# Substitutions in an antibody Fv against a NUDIX hydrolase

The target is a NUDIX hydrolase from a Thermoleophilaceae bacterium.

Target sequence: MTREFSAGGLVLRRRDGIVEAALIRTKRGATAIPKGHPDPGETAEEAALREVREESGLVAETIEPLGEVKYVYQRGGIPRPKTVAFYLMRFLSGDVADHDDEVTEAFWIRLEDTVAKLTYEGERRIATTALTRVAEADFDL

Starting Fv, numbered sequentially along each chain: VH: EVQLVESGGGLVQPGGSLRLSCAASEFSIFGTSFSWVRQAPGKGLEWVSVITFTGRPYYADSVKGRFTISRDNSKNTLYLQMNSLRAEDTGVYYCARNRGSRFRYWGQGTLVTVSS VL: DIQMTQSPSSLSASVGDRVTITCQASQDISFYLNWYQQKPGKAPKLLIFDADDLETGVPSRFSASGSGTDFTFTISSLQPEDIATYYCHQGLEWPWTFGQGTRLEIK

Predicted complex (target, then binder):
Amino acid sequence: MTREFSAGGLVLRRRDGIVEAALIRTKRGATAIPKGHPDPGETAEEAALREVREESGLVAETIEPLGEVKYVYQRGGIPRPKTVAFYLMRFLSGDVADHDDEVTEAFWIRLEDTVAKLTYEGERRIATTALTRVAEADFDL
Amino acid sequence: EVQLVESGGGLVQPGGSLRLSCAASEFSIFGTSFSWVRQAPGKGLEWVSVITFTGRPYYADSVKGRFTISRDNSKNTLYLQMNSLRAEDTGVYYCARNRGSRFRYWGQGTLVTVSS
Amino acid sequence: DIQMTQSPSSLSASVGDRVTITCQASQDISFYLNWYQQKPGKAPKLLIFDADDLETGVPSRFSASGSGTDFTFTISSLQPEDIATYYCHQGLEWPWTFGQGTRLEIK
Repeated sequence: MTREFSAGGLVLRRRDGIVEAALIRTKRGATAIPKGHPDPGETAEEAALREVREESGLVAETIEPLGEVKYVYQRGGIPRPKTVAFYLMRFLSGDVADHDDEVTEAFWIRLEDTVAKLTYEGERRIATTALTRVAEADFDL
Repeated sequence: EVQLVESGGGLVQPGGSLRLSCAASEFSIFGTSFSWVRQAPGKGLEWVSVITFTGRPYYADSVKGRFTISRDNSKNTLYLQMNSLRAEDTGVYYCARNRGSRFRYWGQGTLVTVSS
Repeated sequence: DIQMTQSPSSLSASVGDRVTITCQASQDISFYLNWYQQKPGKAPKLLIFDADDLETGVPSRFSASGSGTDFTFTISSLQPEDIATYYCHQGLEWPWTFGQGTRLEIK
């Protein structure tokens, strides 16, 4: 059974002393971290950077891995295992208004508010990890 | 509205060369992936090449070593340099903007005829 | 390379008919399967991606299903504007490959 794989990125910036993260709103109304399937030959990191650019309009660079979310979902009555690898990212340039039409909205929010806003449990865990890592490390944001 | 416009097609002899252009408008080509897809007369679609958002090129085996995909961000234009052309390269060449493996936006196509 | 085989190669149907096209991959491609419509003289248009996800703006009479090696594309009630050739396409690995196409005509 082939495990499905996606990669995504939580882009951070510091603005007026406040660390913000970029999230998206999907066509189905979920609030999520940008993510998607790798193209053939992409590393997980490359796919995450591309999906961030496409879904949020942002150019970013990777700081470090944030971990994986693993789950099994049903499609056509068949259980399908899926893994999503997430990366912590530093904002470089771009504008959330330039998101593509795969999402209805891309926006900045205080990092500390992301856990309450995210629709999916696994992504809330990723945001919690990001909060811990930002508190522990002196990232240049 | 996103637009892709191909040009540079024409009649060329076997062994000849041709450069196709794909001009993009209403969006920047910087940081996105693009493909060339061709269609021989009366036949189906064949993927030819992609340039990824990081600038890495990939090719179908049938054109590898003969074709080169590239882009010029300052001109917002993609290119396909086709060398050592063969009769089987005849067809309409479409430029397409990728979203993952999906070809979401397509140009109108430009005809390449390789014939003596 | 992953070979994609469509069935049938051509078909005729009446307005209002349910139309089904199948696509078989030579190896497991999970859900990395897209469907395109190409009207005569036009560039292809993406209808369905990731096996069953409908592209924005595509009418709901179009649907698809499947995973692994066997995929199905359905038009629930054929309309005159659906005259086209339909292609499946695998996006799992290079080289990306298309099925040979299914030409759909209206009786």

All structures and outcomes here are a model's predictions, and none is a laboratory measurement.

## 1. Heavy R56W

Heavy R56W, in CDR-H2, is predicted to be deleterious. The arginine forms a salt bridge with target E46, whereas the tryptophan variant cannot be placed reliably on the target. Losing the charge pair is a plausible cause. The starting design remains the parent, on which the next substitution is made.

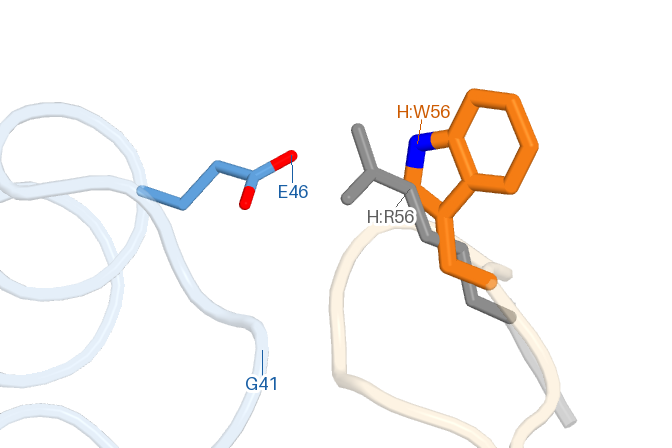
Heavy R56W near target G41 and E46, with the old side chain gray, the new one orange and target residues blue. Here and below, any dashes link polar atoms that lie close in one sampled model; only those that persist from model to model count as bonds in the text.

## 2. Heavy F53N

With heavy F53N, also in CDR-H2, the Fv is less likely to bind, by the model. The phenylalanine rests against target E46, L49 and R50. Small, polar asparagine probably cannot replace that packing, though its modelled complex is too uncertain to show this. Phenylalanine stays.

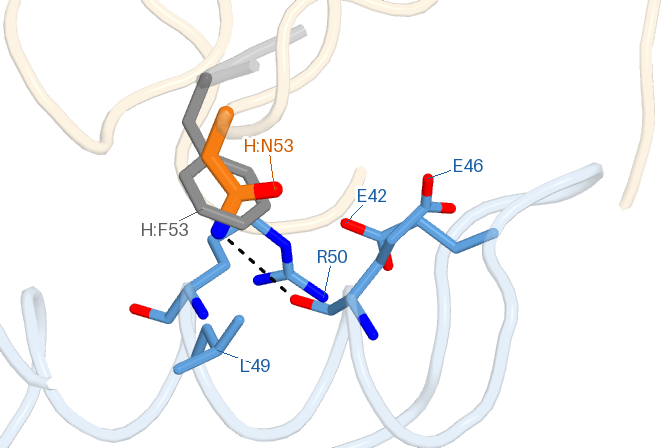
Heavy F53N with target E42, E46, L49 and R50.

## 3. Heavy T32Y

Heavy T32Y, in CDR-H1, is predicted to be beneficial. Threonine makes no consistent contact, but tyrosine reaches target R53 and E54 and lies against them. Heavy F30 also gains contact with target V59.

The added packing appears to outweigh the loss of salt bridges from heavy R104 to target D101 and from light D53 to target R28. This variant becomes the parent.

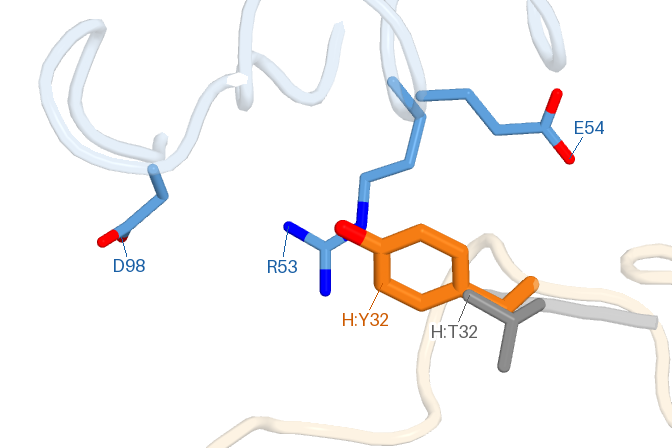
Heavy T32Y with target R53, E54 and D98.

## 4. Light W94Y

The model rates light W94Y, in CDR-L3, as more likely to bind than the parent. Both rings sit against target P40, as aromatic rings often do with proline, so the contacts do not explain the gain. Tyrosine is carried forward.

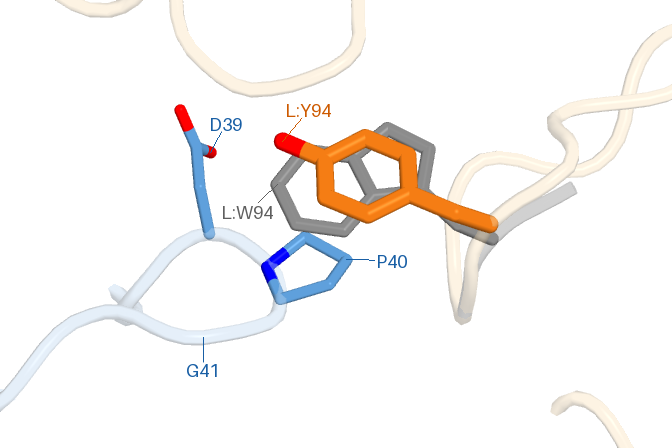
Light W94Y beside target D39, P40 and G41.

## 5. Heavy Y32E

Heavy Y32E is predicted to be strongly deleterious. It removes the ring that covers target R53 and E54, and the model no longer settles on a binding arrangement. Glutamate could in principle pair with target R53, but it offers less packing surface and may be repelled by target E54. The parent keeps tyrosine.

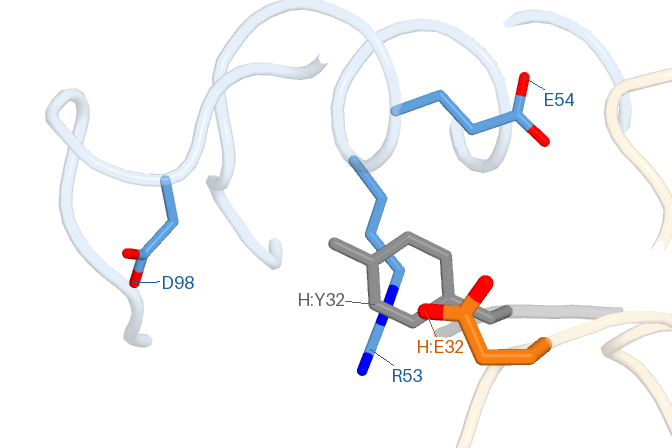
Heavy Y32E with target R53, E54 and D98.

## 6. Heavy F53Q

Heavy F53Q makes binding less likely, by the model. Glutamine still touches target R50 but gives up target E46 and L49. Heavy Y32 also loses contact with target E54, and light T56 loses its hydrogen bond to target K27.

Together with step 2, this suggests that a hydrophobic ring suits this helix surface better than an amide of either length. Phenylalanine is retained.

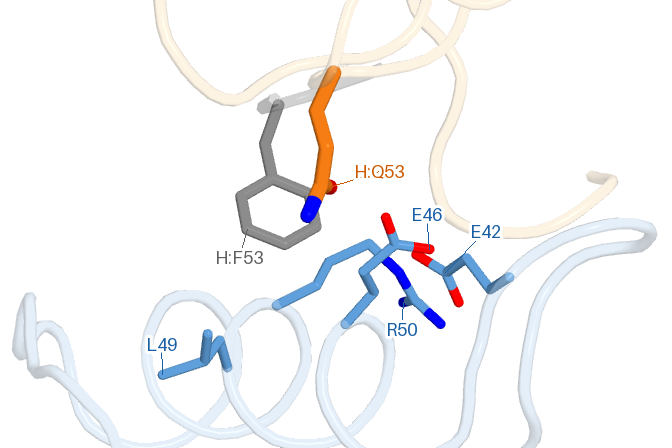
Heavy F53Q with target E42, E46, L49 and R50.

## 7. Heavy R104K

Heavy R104K, in CDR-H3, is predicted to be strongly beneficial. In the parent, arginine lies against target E102 and pairs with its charge. Lysine forms salt bridges with both target D101 and E102.

Since the charge is unchanged, the gain probably comes from geometry: lysine's flexible chain and compact tip may fit this acidic loop better. Lysine joins the parent.

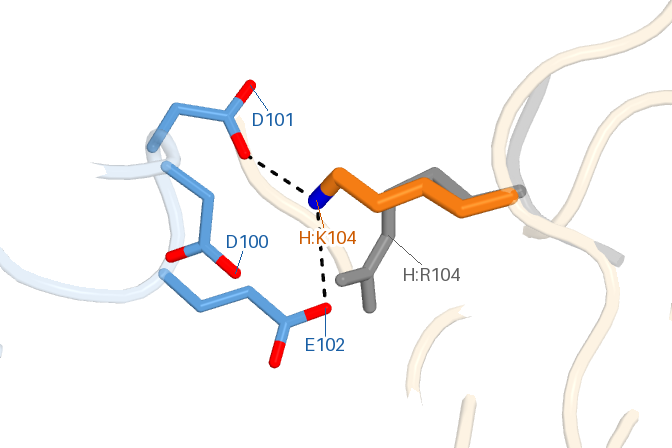
Heavy R104K near target D100, D101 and E102.

## 8. Light L92I

The prediction for light L92I, in CDR-L3, is neutral. Either isomer only grazes target P40, so the branching probably matters little. A hydrogen bond appears between heavy S101 and target D39 without a clear benefit, and the parent is unchanged.

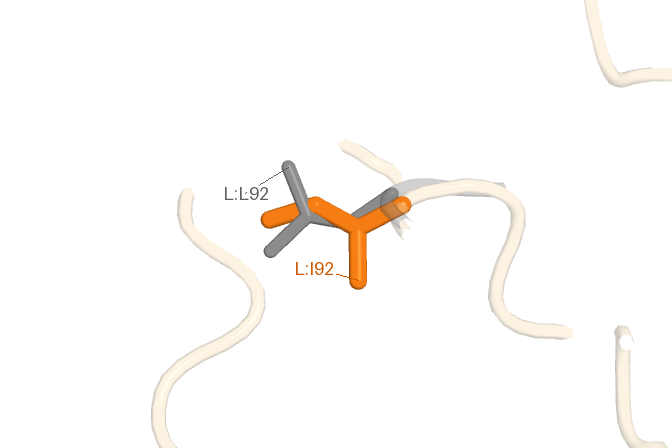
Light L92I, with no target residue near enough to draw.

## 9. Heavy G100P

With heavy G100P, in CDR-H3, the Fv is far less likely to bind, by the model. The glycine backbone hydrogen-bonds to target E54. Proline instead makes a backbone hydrogen bond to target H37 and presses against target H37 and R50.

Contacts shift elsewhere too: light D52 and D53 gain interactions with target R75 as light F31 loses its own, and heavy S28 loses its bond to target R53. Proline lacks a backbone NH and restricts loop shape, either of which could explain the penalty. It is not kept.

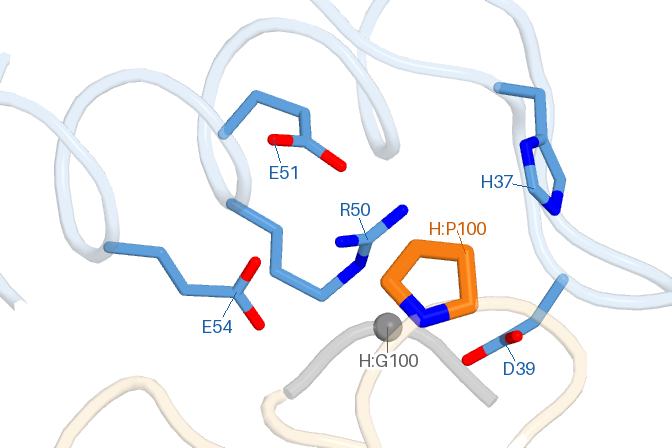
Heavy G100P among target H37, D39, R50, E51 and E54.

## 10. Light Y94F

Light Y94F is predicted to be deleterious. Phenylalanine preserves the packing against target P40, and heavy S101 even gains a hydrogen bond to target D39. Tyrosine's advantage over both other rings may involve its hydroxyl, but no contact shows how. Tyrosine stays.

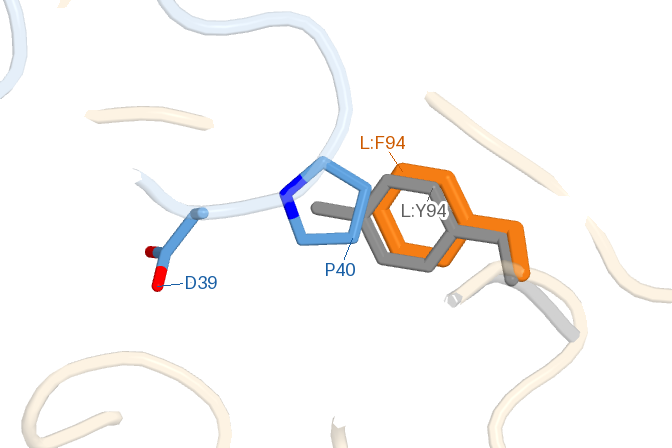
Light Y94F beside target D39 and P40.

## 11. Heavy R102Q

Heavy R102Q, in CDR-H3, leaves the modelled likelihood of binding about the same. The salt bridge to target E102 disappears, and glutamine finds no lasting partner. Heavy R99 also loses its bridges to target E51 and E54.

Light E55 and T56 gain contacts with target E102, which may compensate. The parent retains arginine.

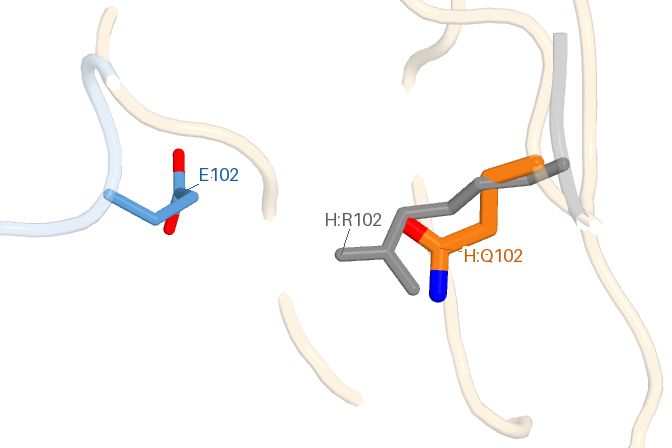
Heavy R102Q with target E102.

## 12. Heavy N98P

The model predicts heavy N98P, in CDR-H3, to be strongly deleterious. Neither residue does more than brush target E54. However, backbone hydrogen bonds from heavy G100 to target E54 and from heavy S101 to target D39 are lost, as is light F49's contact with target E102. Proline probably distorts the loop that positions its neighbours, and it is discarded.

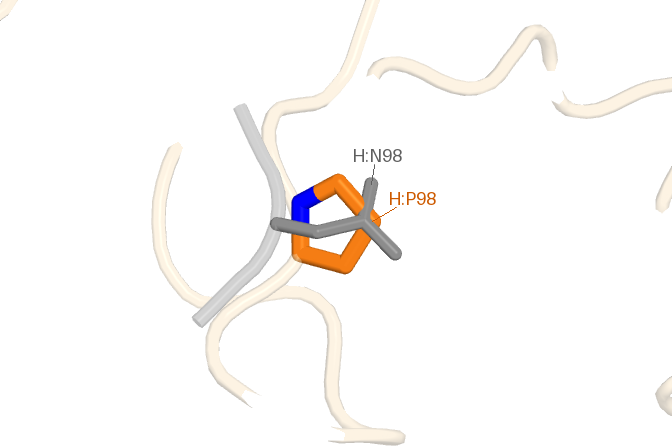
Heavy N98P, with no target residue within drawing range.

## 13. Heavy G31S

Heavy G31S, in CDR-H1, makes binding much less likely, by the model. Serine sits against target R53, which glycine hardly reaches, but heavy S28 and Y32 lose their contacts with that arginine. Heavy F30 also comes away from target V59.

Even a small side chain may crowd this site or disfavor a backbone shape that glycine allows. Glycine remains in the parent.

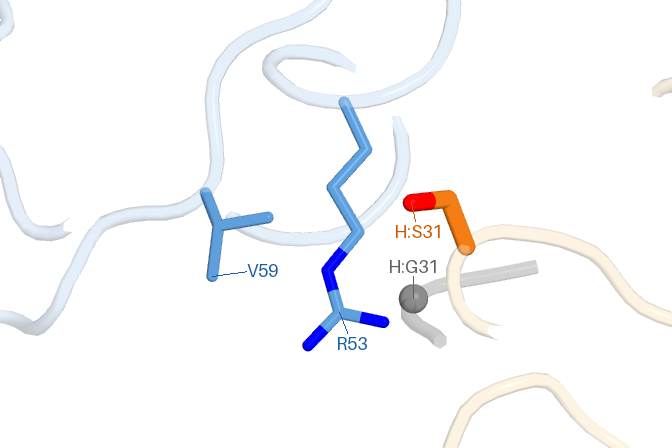
Heavy G31S with target R53 and V59.

## 14. Heavy G100T

Heavy G100T is predicted to be beneficial. Where glycine offers a backbone hydrogen bond to target E54, threonine hydrogen-bonds to target R50, E51 and E54 and rests against target H37. Heavy S101 gains a hydrogen bond to target D39, and light D53 a salt bridge to target R75.

Unlike proline, threonine keeps the backbone NH and adds a hydroxyl, which probably suits these charged surroundings. The substitution is kept.

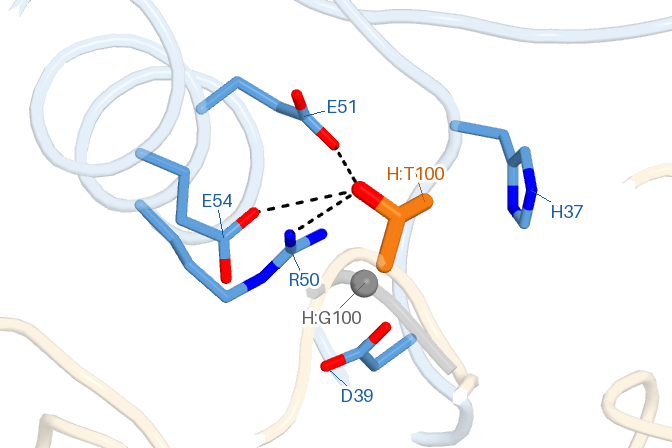
Heavy G100T among target H37, D39, R50, E51 and E54.

## The resulting design and what the predictions favor

The best design carries heavy T32Y/G100T/R104K and light W94Y. Its interface is modelled with confidence, and it is predicted to be far more likely to bind than the starting Fv.

Final sequence: VH: EVQLVESGGGLVQPGGSLRLSCAASEFSIFGYSFSWVRQAPGKGLEWVSVITFTGRPYYADSVKGRFTISRDNSKNTLYLQMNSLRAEDTGVYYCARNRTSRFKYWGQGTLVTVSS VL: DIQMTQSPSSLSASVGDRVTITCQASQDISFYLNWYQQKPGKAPKLLIFDADDLETGVPSRFSASGSGTDFTFTISSLQPEDIATYYCHQGLEYPWTFGQGTRLEIK

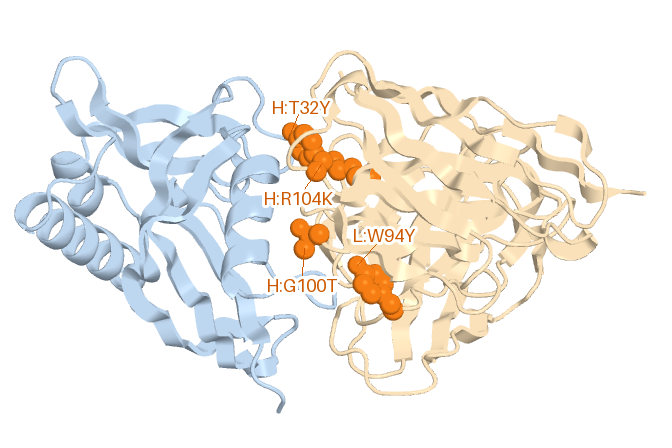
The final complex, with the target pale blue, the binder pale orange and side chains that differ from the start as orange spheres.

The predictions favor aromatic rings against the target's helical surface: heavy F53 on target E46, L49 and R50, and heavy Y32 on target R53 and E54. Beside target P40, light position 94 does best with tyrosine among the rings tried.

They also favor positive charges facing the target's acidic residues, notably heavy R56 at target E46 and heavy K104 at target D101 and E102. Heavy R99 pairs with a broad acidic patch, though no step tests it, while heavy R102 appears replaceable by glutamine.

Within the heavy loops, the model prefers small, polar threonine at position 100 and glycine at position 31. It disfavors proline at heavy 98 or 100, amides at heavy 53, glutamate at heavy 32 and tryptophan at heavy 56. A new contact, like that of serine at heavy 31, is best avoided when it is predicted to displace those of its neighbours.